# Mutating an antibody Fv against an UNC5B-like netrin receptor

The target was netrin receptor UNC5B-like isoform X1, from Neoptera.

Target sequence: MTLYLKKTFTSVPYSVSVETDRNVELRCLPPEGVPPPRVYWLRNNVPIEPDNNMIVSSEGNLLIGQARLQDTANYTCVAENVAAKRLSDPALLTVYGKFSFASITLLRYACMPRG

Starting Fv, with each chain numbered sequentially: VH: QVQLTESGPGLVAPSQSLSITCTVSGFSLSDIHVHWVRQPPGKGLEWLVVIDTNGSKYYNSALKSRLSISKDNSKSQVFLKMNSLQTDDTAMYYCARLTGDAYWGQGTTLTVSS VL: DIELTQSPATLSVTPGDSVSLSCRASQSVSSWLHWYQQKSHESPRLLIKYVSFLESGIPSRFSGSGSGTDFTLSINSVETEDFGMYFCQQSYSSPYTFGGGTKLEIK

The predicted pose of the binder on its target:
Amino acid sequence: MTLYLKKTFTSVPYSVSVETDRNVELRCLPPEGVPPPRVYWLRNNVPIEPDNNMIVSSEGNLLIGQARLQDTANYTCVAENVAAKRLSDPALLTVYGKFSFASITLLRYACMPRG
Amino acid sequence: QVQLTESGPGLVAPSQSLSITCTVSGFSLSDIHVHWVRQPPGKGLEWLVVIDTNGSKYYNSALKSRLSISKDNSKSQVFLKMNSLQTDDTAMYYCARLTGDAYWGQGTTLTVSS
Amino acid sequence: DIELTQSPATLSVTPGDSVSLSCRASQSVSSWLHWYQQKSHESPRLLIKYVSFLESGIPSRFSGSGSGTDFTLSINSVETEDFGMYFCQQSYSSPYTFGGGTKLEIK
């Protein structure tokens, strides 16, 4: 059995913007490798600890069940086996909230020139 | 602890409207989506509608013309209205959080009958 | 809307048997597939989220597998408390549809 991990990911995550409280899936299909690589994710270059809201699927995708403003970050997919470790380019997830009509009006007033 | 509690009229005549309320404790409505799901007696679960934290609304396409949803964050209440009721709208109606850890209310029964 | 088709509709077993329940989606739901148990006169109870992640407090005899369109809930050595209805549910896209259910009943 020849051990290897190719350099090129089959599919990489791409940057996306989502509203708060939405489902988010960042996709990653790792490079071909023997043995098959395991996949994990970095948030701003720090390994993510999975929890009830942030799960790495069996395919390697990062699932965020309920997007929060603090989830805005650069996410990197890592594929690793005994032969090598490969990192995708980071993908920016931007999580944003909607403004209410009252909040939009206040923001317009605050941004107006004062004269 | 998180709790969702439905309250509604129980019995309604055909062609009338349903109004039911979900009261939420343990979460702020600005932090969660609230879904409505119904279950006719002896049958499966049918998703109806969701209202997001920001007030955006998404409806079951088959029922969209008869449904409306709103909320009052200060009272921690979500309101479901369904118009033009028929006997096949008889069901248990639940409010629920369906993302992350799921939380379901106990449900409120609606019977549509002459 | 994404249709979830569960089979079989009814599964009659003796306590101690191991069983598998199927859920098939009309299009891919990736890993956004969840399993609920519902006993008579109770609200649904989440068993497994995201295909294979066991909810806290759920016995380890429950497990889930699959991806995309084909999913399986497995119960190893059914106990008397496990009888009831089982539903799959997808949260890939609104409307968050449910399968029609599988009734697990005593033989």

All structures here were modelled, so every effect on binding is a prediction rather than a measurement.

## 1. Heavy H33->Y

Heavy H33, in CDR-H1, hydrogen-bonded to target D21 and lay against target R22. With tyrosine, predicted binding was far weaker. No reliable pose emerged, perhaps because the larger ring could not reproduce histidine's fit at D21.

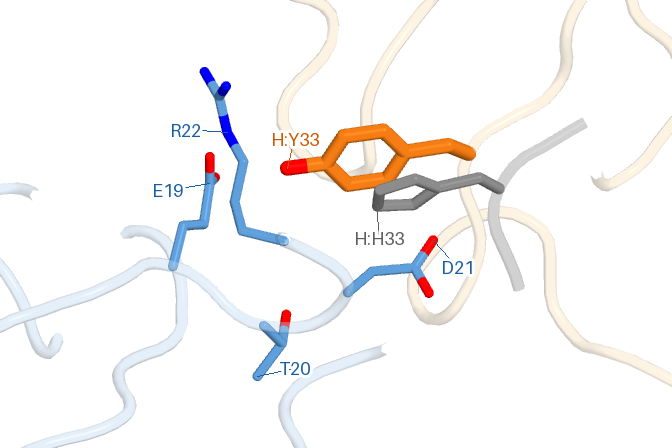
Heavy H33->Y, with the old side chain gray, the new one orange, and target E19, T20, D21 and R22 blue. Dashes in these pictures mark polar contacts in a single prediction; the text follows the consensus of the predictions, so the two can differ.

## 2. Light S91->A

The backbone of light S91, in CDR-L3, hydrogen-bonded to target N23. Predicted affinity decreased sharply with alanine, and the complex became uncertain. A backbone bond alone does not explain why removing the hydroxyl mattered.

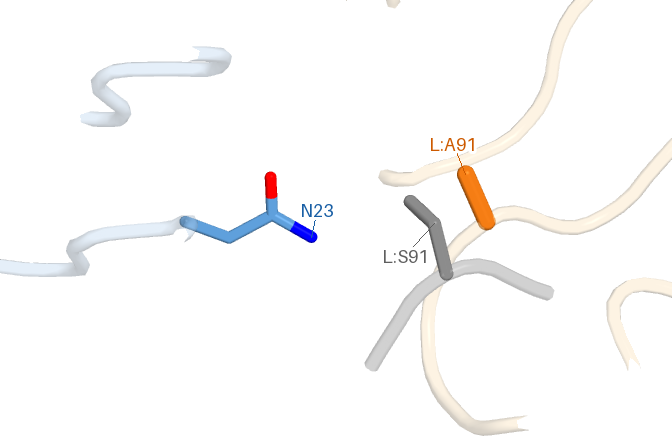
Light S91->A beside target N23.

## 3. Light Y50->W

Light Y50, in CDR-L2, rested on the hydrophobic strand residues I55 and L63 of the target. Tryptophan was predicted to diminish binding. The mutant could not be placed confidently; its fused rings may have been too bulky for this patch.

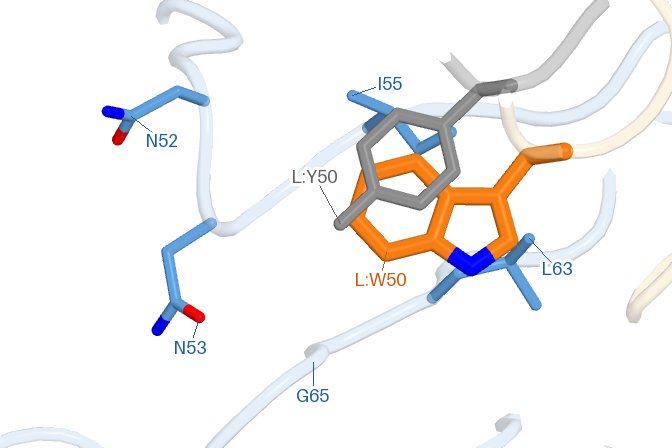
Light Y50->W near target I55, L63 and G65.

## 4. Heavy T53->K

Heavy T53, in CDR-H2, sat against target D21. The modelled interface deteriorated greatly with lysine, leaving no dependable pose. Although its charge complements aspartate, the long side chain may not have fitted where a compact threonine did.

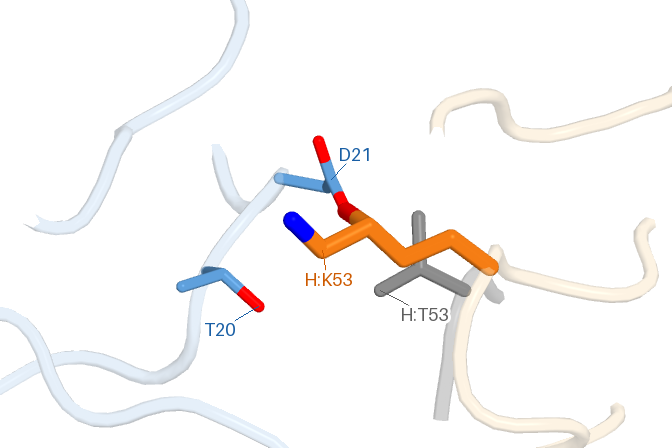
Heavy T53->K beside target T20 and D21.

## 5. Heavy N54->Q / light S31->T

Heavy N54 hydrogen-bonded to target E19 and touched target K98, while light S31 grazed target S57, E59 and L63. Predicted binding was much weaker for this mutant. Both mutations added just one carbon, but without a trustworthy pose neither could be singled out.

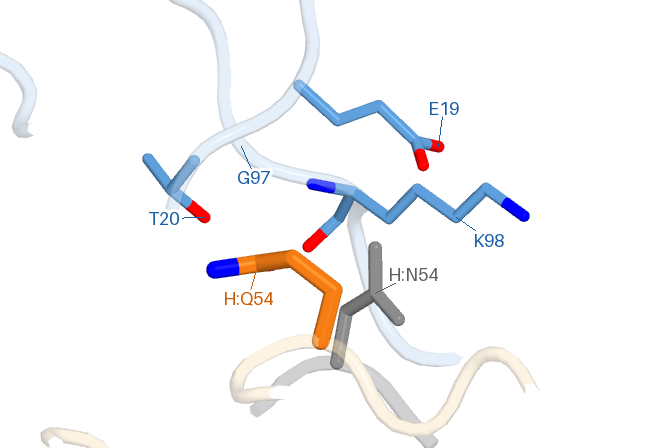
Heavy N54->Q, laid onto the incumbent's pose, near target E19 and K98.

## 6. Heavy Y58->L / light S91->T

Heavy Y58 lay against target R22 and hydrogen-bonded to it, and light S91 held target N23 through its backbone. Together the mutations were predicted to diminish binding severely. No convincing complex resulted. Loss of the phenol beside arginine, or branching at light 91, could have been responsible.

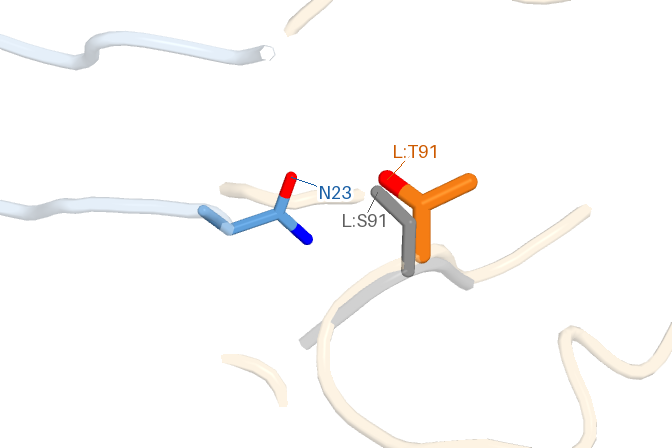
Light S91->T beside target N23.

## 7. Heavy H33->E / light Y96->Q

Heavy H33 engaged target D21 and R22, whereas light Y96 had no lasting target contact. Predicted affinity decreased steeply, and the pose was unresolved. Repulsion between glutamate and target D21 was a plausible cause, though the light mutation may have contributed.

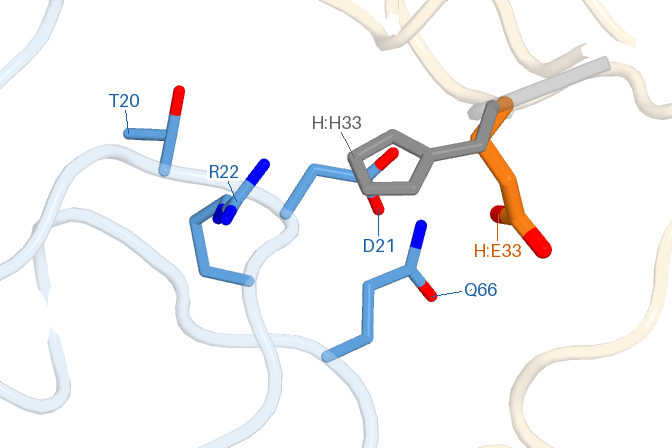
Heavy H33->E, laid onto the incumbent's pose, near target D21, R22 and Q66.

## 8. Heavy I32->Q / heavy S56->D

Heavy I32 brushed target D21 and Q66, and heavy S56 hydrogen-bonded to target K98. The modelled interface improved, and this mutant became the incumbent.

Heavy D56 formed salt bridges with target R22 and K98, while heavy Q32 only skimmed target Q66. The new charge pairs probably outweighed the nearness of acidic target E19, although neither mutation was tested alone.

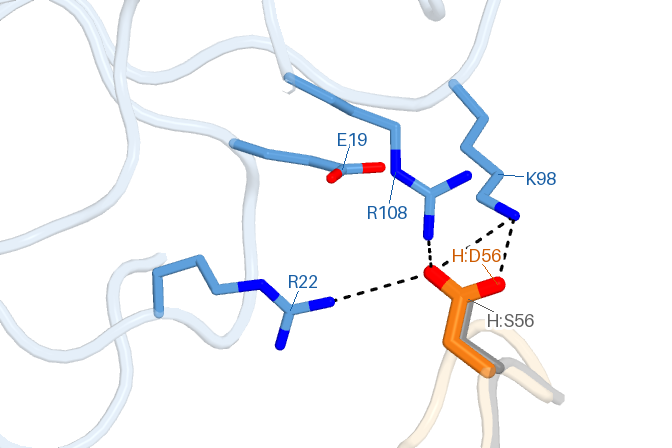
Heavy S56->D near target E19, R22 and K98, with the old binder laid onto the new pose.

## 9. Heavy H33->K / light Y50->M

In the new incumbent, heavy H33 leaned on target D21, and light Y50 still covered target I55 and L63. Predicted binding was far weaker with the pair. Lacking a credible pose, the model could not distinguish the effect of the added charge from that of either lost ring.

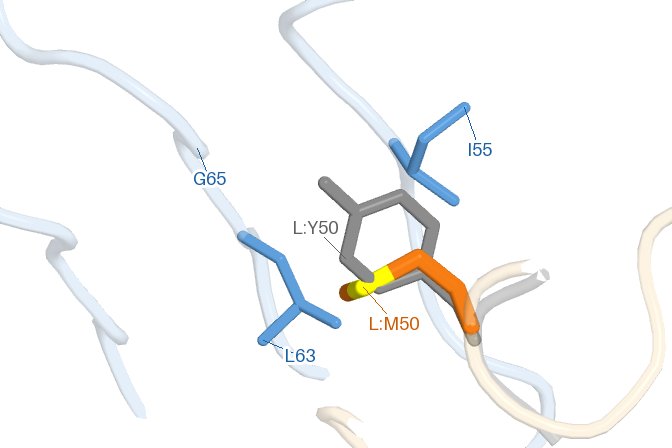
Light Y50->M, laid onto the incumbent's pose, near target I55, L63 and G65.

## 10. Light W32->D / light S52->G

Light W32, in CDR-L1, spread over target N23, V24, L63, I64 and G65 and hydrogen-bonded to target E25. Light S52 scarcely reached target S58. The modelled interface deteriorated drastically, with no settled pose. Aspartate probably sacrificed broad packing and repelled E25, though glycine may also have loosened CDR-L2.

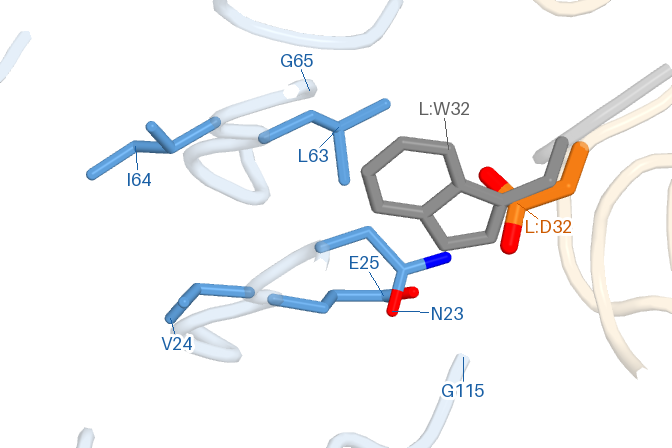
Light W32->D, laid onto the incumbent's pose, near target N23, E25, L63 and G65.

## 11. Heavy H33->K

Heavy H33, resting on target D21, was now replaced by lysine alone. Predicted affinity increased, and the mutation was carried forward.

Heavy K33 hydrogen-bonded to the backbone of target D21, which its flexible amine may have reached more easily. The result also implicated light Y50->M in the ninth mutant's decline.

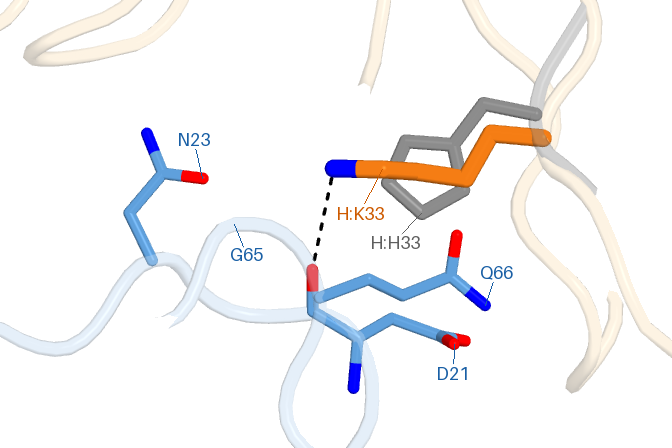
Heavy H33->K among target D21, N23, G65 and Q66.

## 12. Heavy T99->W

Heavy T99, in CDR-H3, nestled against target G65. Predicted binding was weaker with tryptophan. The new ring found no consistent partner, and heavy Y58 lost its packing against target R22, suggesting that the bulk had shifted the interface.

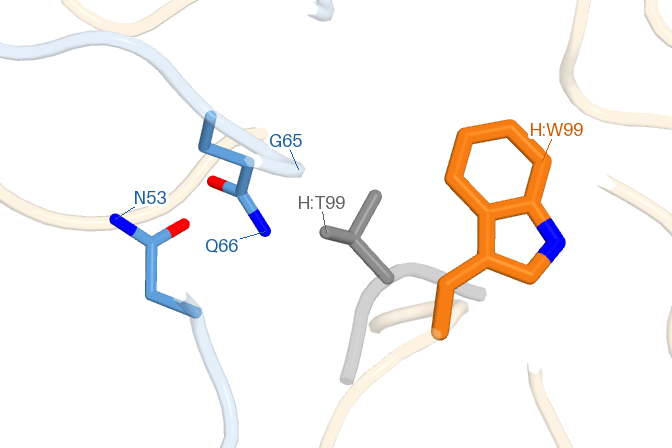
Heavy T99->W near target N53, G65 and Q66.

## 13. Light S91->N

Light S91 still made its backbone hydrogen bond to target N23. Asparagine left predicted affinity essentially unchanged, so the incumbent stayed. The bond persisted, and comparison with alanine and threonine hinted that an unbranched polar side chain suited this position.

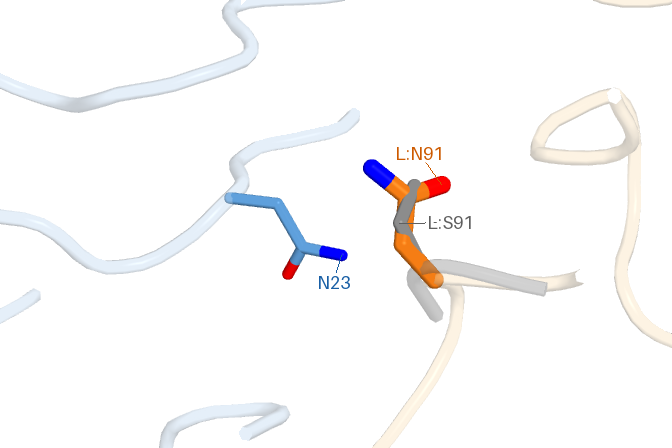
Light S91->N beside target N23.

## 14. Light Y50->H

Light Y50 lay across target I55 and L63. Predicted binding was about the same with histidine, which was not adopted. Light H50 kept both contacts and light K49 gained packing against target I55, but packing was lost between heavy Y58 and target R22 and between light W32 and target V24. A single aromatic ring seemed to suffice.

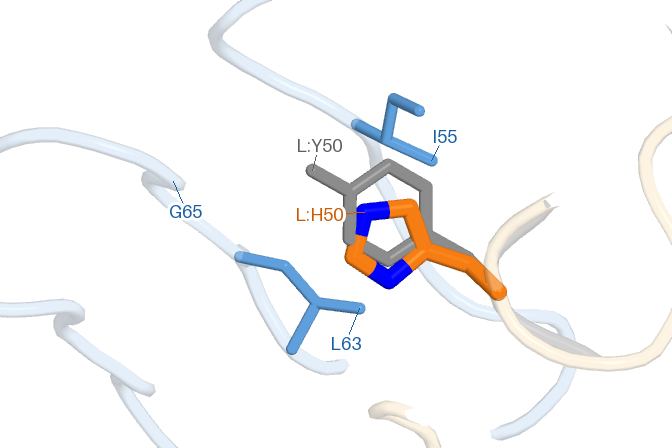
Light Y50->H near target I55, L63 and G65.

## 15. Light S94->D

Light S94, in CDR-L3, made no persistent contact with the target. Aspartate was predicted to boost binding, and this mutant took over as incumbent.

Light D94 formed a salt bridge with target R22. This apparently outweighed the approach of heavy K33 to that like charge and the loss of hydrogen bonds from heavy N54 and Y58 to target T20 and R22, respectively.

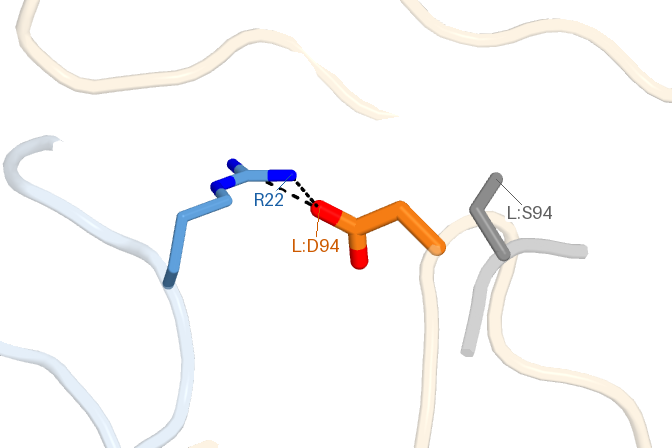
Light S94->D beside target R22.

## 16. Heavy T99->H / light D94->N

Heavy T99 contacted target G65, and light D94 paired with target R22. Predicted affinity decreased greatly. Neutral light N94 lost the salt bridge and heavy H99 merely grazed target G65 and Q66, although light S67 gained a hydrogen bond to target E59. Lost charge pairing, poorer packing or both could explain the decline.

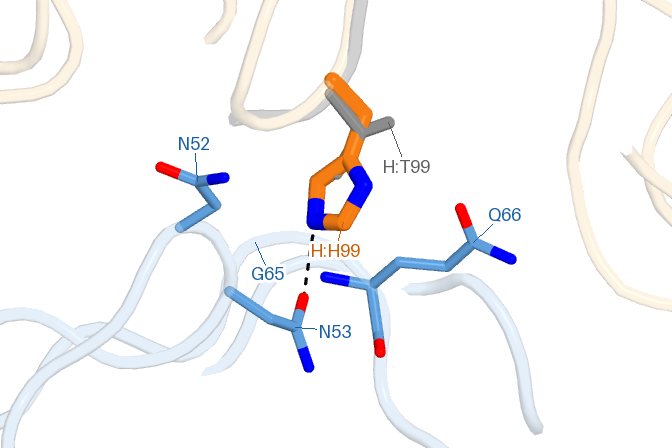
Heavy T99->H near target N52, N53, G65 and Q66.

## 17. Heavy N54->Q

By now heavy N54 only brushed target E19, T20, D21 and K98. Predicted binding held level with glutamine, and the incumbent remained. Heavy Q54 settled against target K98 without evident benefit. The fifth mutant's decline may therefore have reflected light S31->T, or the closer contacts heavy N54 made then.

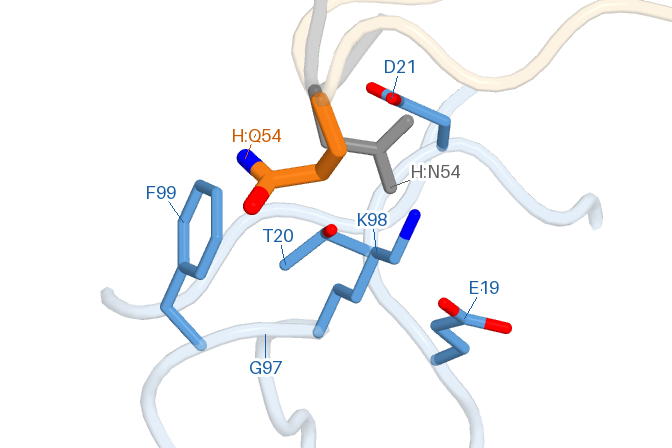
Heavy N54->Q near target E19, T20, D21 and K98.

## 18. Heavy N54->Q / light F53->H

Heavy N54 had the same glancing contacts, while light F53 rested on target I55 and S57. The modelled interface neither improved nor deteriorated appreciably, and the incumbent stood.

Heavy Q54 stayed peripheral, and light H53 retained packing only against target I55. Around target R22, heavy Y58 regained its hydrogen bond and heavy K33 was no longer close, but heavy D52 lost its salt bridge. These shifts may have cancelled out.

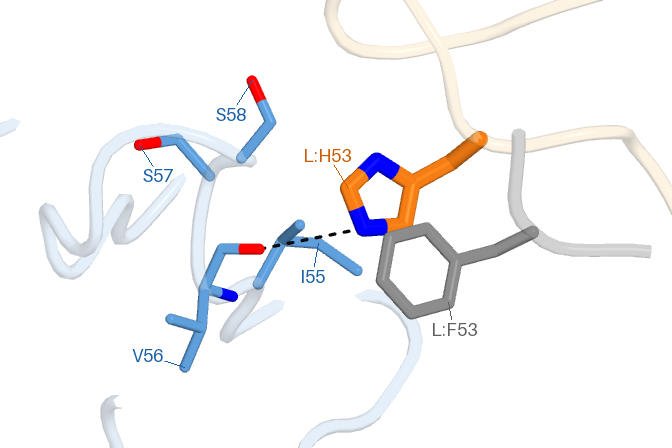
Light F53->H beside target I55, V56, S57 and S58.

## What the predictions favor

The best design carried heavy I32->Q / heavy H33->K / heavy S56->D / light S94->D, and its predicted binding was far stronger than that of the starting Fv.

Final sequence: VH: QVQLTESGPGLVAPSQSLSITCTVSGFSLSDQKVHWVRQPPGKGLEWLVVIDTNGDKYYNSALKSRLSISKDNSKSQVFLKMNSLQTDDTAMYYCARLTGDAYWGQGTTLTVSS VL: DIELTQSPATLSVTPGDSVSLSCRASQSVSSWLHWYQQKSHESPRLLIKYVSFLESGIPSRFSGSGSGTDFTLSINSVETEDFGMYFCQQSYSDPYTFGGGTKLEIK

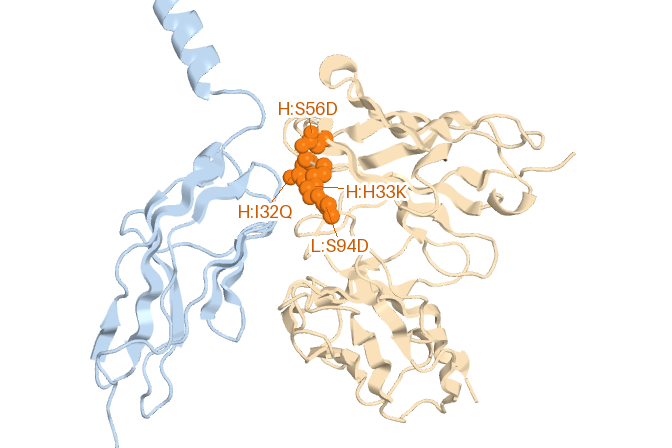
The final complex, with the target pale blue, the binder pale orange and the mutated side chains as orange spheres.

The predictions favor acidic partners for the target's basic residues: heavy D52 and light D94 for R22, and heavy D56 for K98. Beside target D21, they favor lysine at heavy 33 and a compact threonine at heavy 53.

On the target strands, they favor aromatic packing, with light W32 over L63 and I64 and single rings at light 50 and 53 over I55. Threonine suits heavy 99 beside target G65, and serine or asparagine suits light 91 beside target N23.

They disfavor tyrosine at heavy 33, lysine at heavy 53, tryptophan at heavy 99, alanine at light 91, and tryptophan or methionine at light 50. Acids at heavy 33 or light 32, both facing target carboxylates, also look unfavorable, though each was tried only alongside another mutation.